User: What is the target, and where does the binder sit?

Expert: It is uS7c, a protein of the chloroplast small ribosomal subunit in Bryopsidales green algae. An 82-residue minibinder lays two helices across a hydrophobic patch rimmed with lysines. All structures here are computed models, and all binding outcomes are predictions, not measurements.

User: The target sequence is: MSRRKLKKNTSLLSDPIYQSYLIQLLTNHILKKGKKTLAYKIVQKMLHFIDTKTNKQEDPVDIFNKAINNLRPSFEIKTKRIGGAVYKMPIEINYYRSLTLAVQFLLNATYLKTGKLFYVKLATEILEASQNTGAAIRKKDEIHKIAESNVKLKKKKIN

The starting binder, our first parent, is: DDDELDELLDEMLDAAAEVFKKKIKKLGDDADDDALDRLRKEMFAIAQYAFDLLEEAEERGNDEEMKKAMAEFKKQLEAMLQ

Quick question: do D10S, K21E and A47V together improve predicted binding?

Expert: No, it is far worse. In the parent, D10 forms a salt bridge with target K45 and rests against L117 and Y119, K21 touches target L112, and A47 grazes target L38. Serine cannot keep that salt bridge, but the mutant has no reliable pose and no single edit can be blamed.

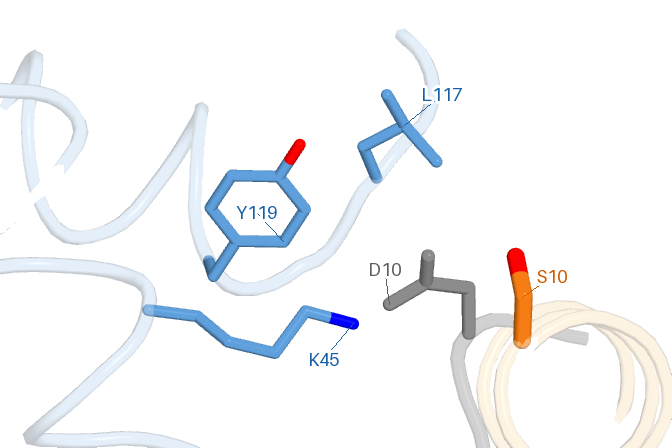
D10S overlaid on the parent's pose near target K45, L117 and Y119, with the old side chain gray, the new one orange and target residues blue. The close-ups each come from a single predicted structure, whose polar contacts are dashed; only those that persist from model to model count as bonds in the text.

User: Does R40Y impair predicted binding?

Expert: Yes, severely. R40 lies along target L107 and Y111 and hydrogen-bonds to N108. With tyrosine, the binder shifts pose and this position only touches N108. A rigid ring probably cannot match arginine's flexible stem and polar tip.

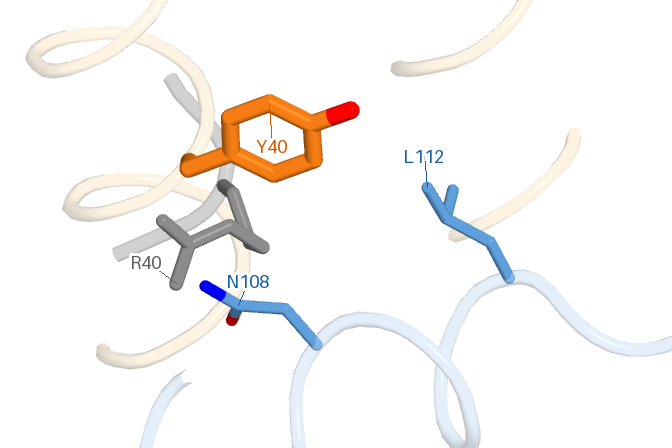
R40Y near target N108 and L112, with the parent overlaid on the new pose.

User: Can the mutant with Q48R and E55N out-bind the parent?

Expert: No, it is predicted to fall far short. Q48 touches target L31 and L38 and hydrogen-bonds to the L38 backbone, while E55 brushes target T37. No dependable pose emerges. Adding a positive charge and removing a negative one may both be unwelcome near the target's lysines.

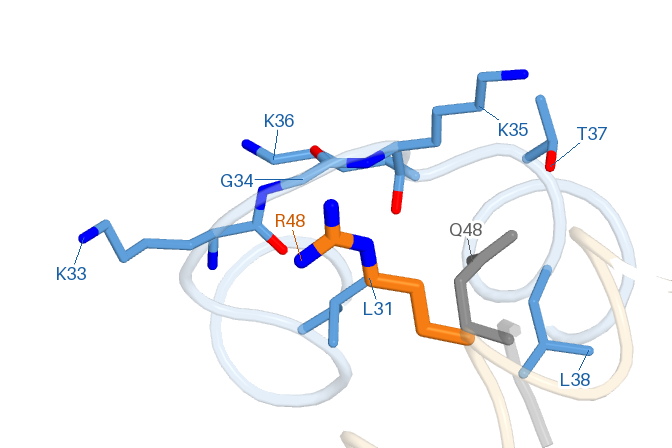
Q48R overlaid on the parent's pose near target L31, K35, T37 and L38.

User: Identify the impact of D14Q on binding strength.

Expert: Predicted strength drops sharply. D14 touches target K116 and hydrogen-bonds to the backbone of L117 and F118. Glutamine bonds to the target's G115 backbone instead, in a different pose. Losing the negative charge beside this lysine-rich loop may be the cost.

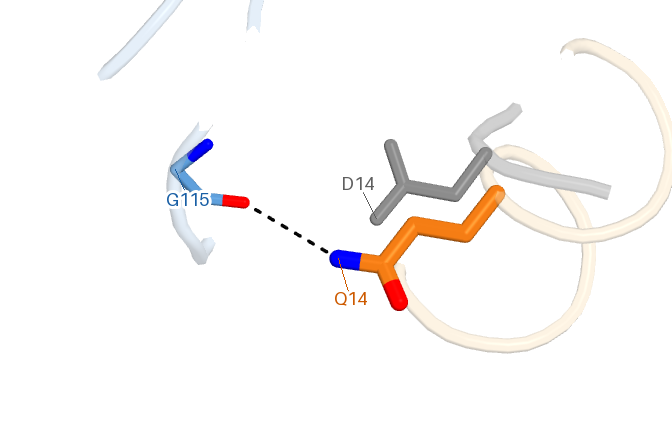
D14Q near target G115, with the parent overlaid on the new pose.

User: After L9M and F44M, how well does the binder bind?

Expert: Better, the models predict, so this becomes the parent. M9 keeps leucine's contacts with target L38 and K41 and adds K45. M44 retains target I30, giving up Y111 and F118 for L31. Elsewhere, binder I24 meets target L112, and binder D34 engages target R97 and Q104. Flexible methionines may let the helices settle more snugly, though neither edit is tested alone.

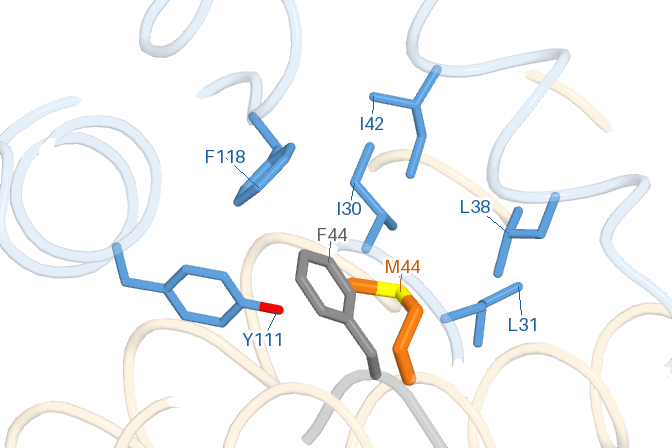
F44M among target I30, L31, L38, I42, Y111 and F118.

User: Do D10N, A16L and M43W make it bind better?

Expert: No, predicted binding is much weaker. D10 loses the charge that pairs with target K45, while A16 and M43, both beside target Y111, grow bulkier. Lost attraction or crowding could be responsible, but the models find no convincing pose.

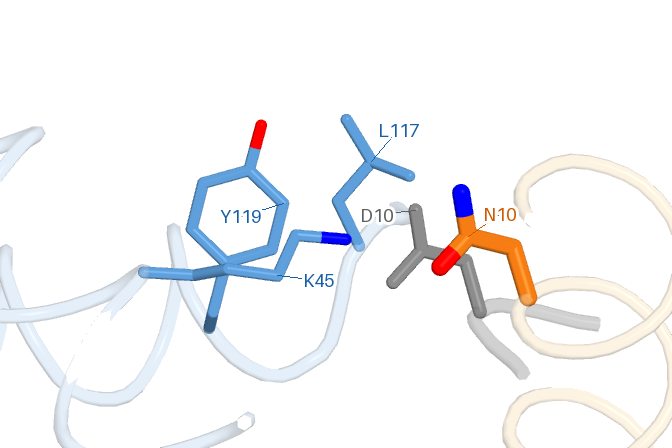
D10N overlaid on the parent's pose near target K45, L117 and Y119.

User: Does M43R impair binding?

Expert: Yes, the predicted loss is large. M43 sits against the ring of target Y111. The mutant docks differently, with arginine touching target I17 and Y18 and hydrogen-bonding to the I17 backbone. A charge probably fits poorly in methionine's hydrophobic spot.

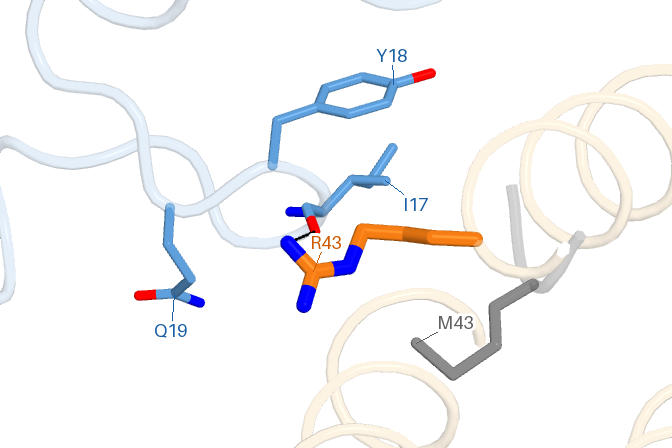
M43R near target I17, Y18 and Q19, with the parent overlaid on the new pose.

User: Can the mutant with F20M, D34G and M43F beat the parent?

Expert: No, it trails badly in the predictions, without a trustworthy pose. The edits remove F20's ring from target Y111 and L112, erase D34's links to target R97 and Q104, and stiffen the side chain at 43. Glycine may also weaken the helix. Their effects cannot be separated.

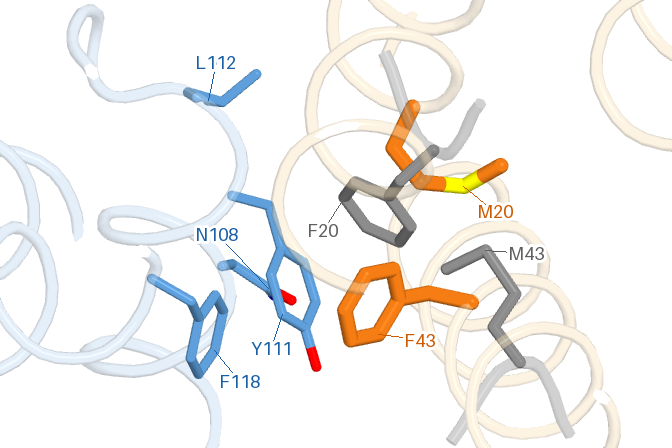
F20M and M43F near target N108, Y111, L112 and F118.

User: What is the impact of K41D?

Expert: Predicted binding strength increases, and the edit is kept. The binder's lysine lies against target H29 and K32, putting like charges together. Aspartate touches K32 and hydrogen-bonds to its backbone. Binder D37 also gains a salt bridge to K32, and binder L13 reaches target L38. Relief of repulsion is the likely reason.

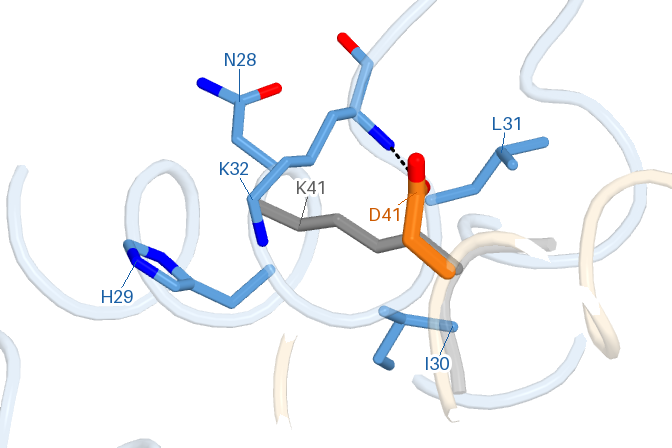
K41D beside target N28, H29, I30, L31 and K32.

User: How well does it bind after K21R, D37E and Q48A?

Expert: Better than before, by prediction, and all three carry forward. R21 keeps lysine's hydrogen bond to the target's K113 backbone, adds one to the Y111 backbone and touches T114, though it remains near positive K121. E37 still pairs with target K32 but leaves Q104. A48 sheds glutamine's hydrogen bonds to target T37 and L38, keeping only L31.

Meanwhile, binder D41 trades its backbone bond for a salt bridge with target K32, and binder F51 meets target T37. Binder A17 and D34 lose target Y111 and R97, respectively. The gain belongs to the set as a whole.

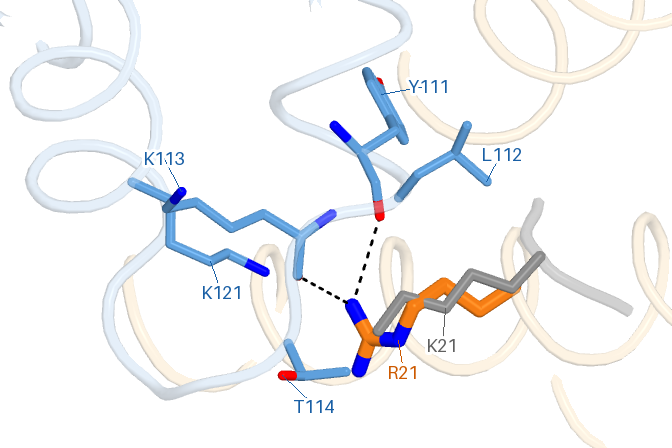
K21R beside target Y111, L112, K113, T114 and K121.

User: Do D1E and R40E improve binding?

Expert: No, it is predicted to be worse. Position 1 has no lasting target contact either way. E40 still touches target N108 and Y111 but loses L107 and the hydrogen bond to N108. That makes the shorter side chain at 40 the likelier cause, despite a new contact between binder A48 and target L38.

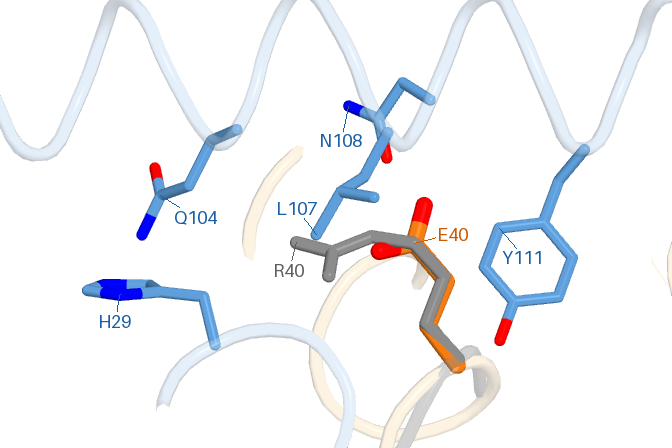
R40E near target H29, Q104, L107, N108 and Y111.

User: Does E58Q impair binding?

Expert: No, predicted binding is left intact, and the parent stays. Neither side chain contacts the target consistently, so this charge seems to matter little.

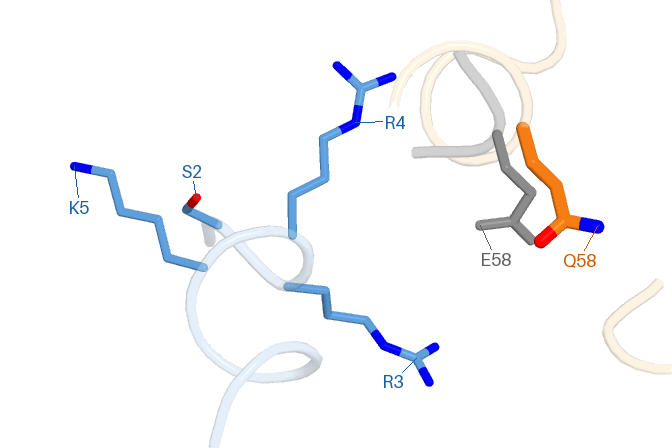
E58Q with target S2, R3, R4 and K5.

User: Can D33E out-bind the parent?

Expert: No, the prediction is a tie, so it is not kept. D33's salt bridge with target K139 gives way to a hydrogen bond with N108, and binder R21 slips off target T114. The gain and losses may roughly cancel.

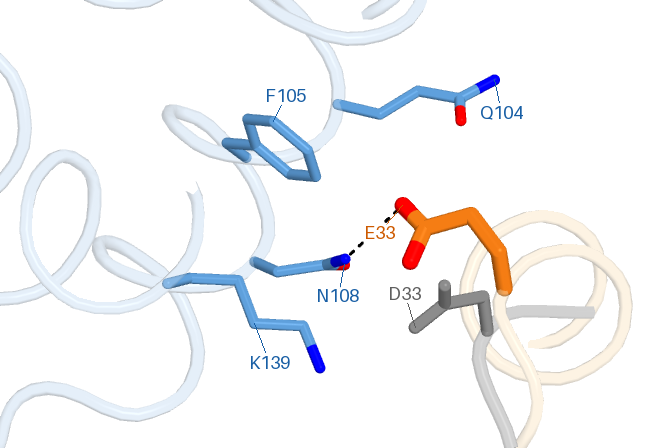
D33E near target Q104, F105, N108 and K139.

User: Identify the impact of R60K.

Expert: Predicted strength is essentially unaffected, and the parent stands. The charge is conserved, and neither residue holds a contact with the target.

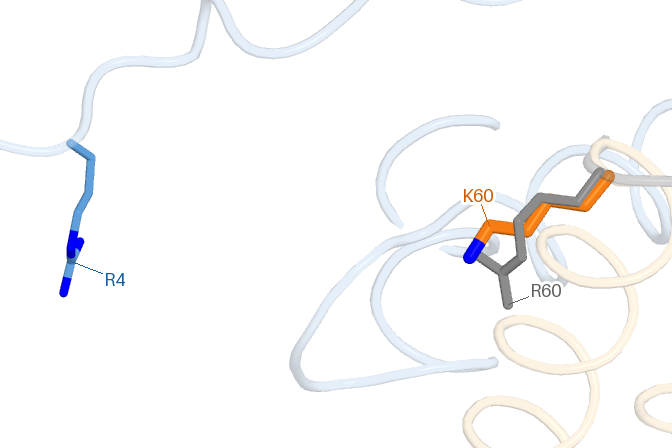
R60K with target R4.

User: After D14E and E58H, how well does it bind?

Expert: About as well as before, the models suggest, so neither is kept. Position 58 still makes no stable contact. E14 gives up aspartate's contact with target K116 and backbone bonds to L117 and F118, but forms a salt bridge with K121. Given D14Q's poor showing, albeit in an earlier parent, charge may matter more here than those particular bonds.

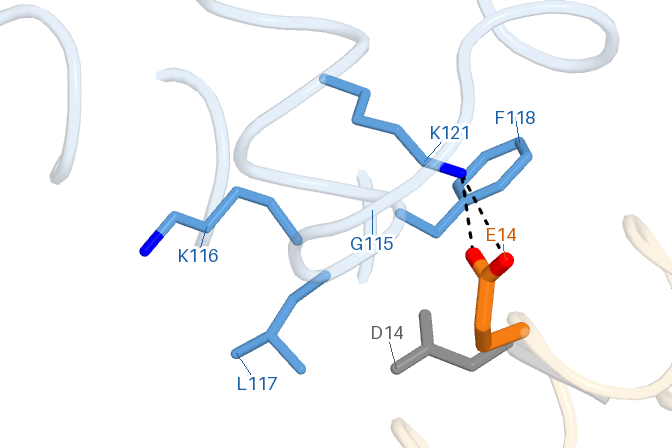
D14E near target G115, K116, L117, F118 and K121.

User: Which design comes out best, and what does this target want?

Expert: The best carries L9M, K21R, D37E, K41D, F44M and Q48A. It is predicted to bind far better than the start, with a confidently modelled interface.

Its sequence is: DDDELDELMDEMLDAAAEVFRKKIKKLGDDADDDALERLRDEMMAIAAYAFDLLEEAEERGNDEEMKKAMAEFKKQLEAMLQ

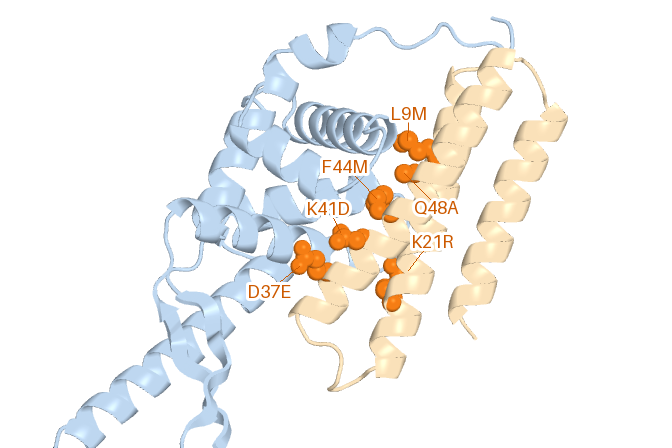
The final complex, with the target pale blue, the binder pale orange and side chains that differ from the start as orange spheres.

The predictions favor a hydrophobic center. Binder M9, L13, M44, A48 and F51 cover the target's I30, L31, L38, I42 and F118 patch, while binder F20 covers target Y111 and L112.

Around it, they favor acids facing the target's lysines: binder D6 with K41, D10 with K45, E37 and D41 with K32, and E55 with K35, plus aspartate or glutamate at 14 and 33. Arginine suits binder position 40, along target L107, N108 and Y111, and appears to suit 21, where it reaches backbone atoms. Binder positions 58 and 60 tolerate the substitutions tried.

They disfavor lysine at binder position 41, glutamine at 14, arginine at 43, and tyrosine or probably glutamate at 40. Neutralizing D10, or placing a ring at 43 or arginine at 48, also looks risky, though those edits appear only in combinations.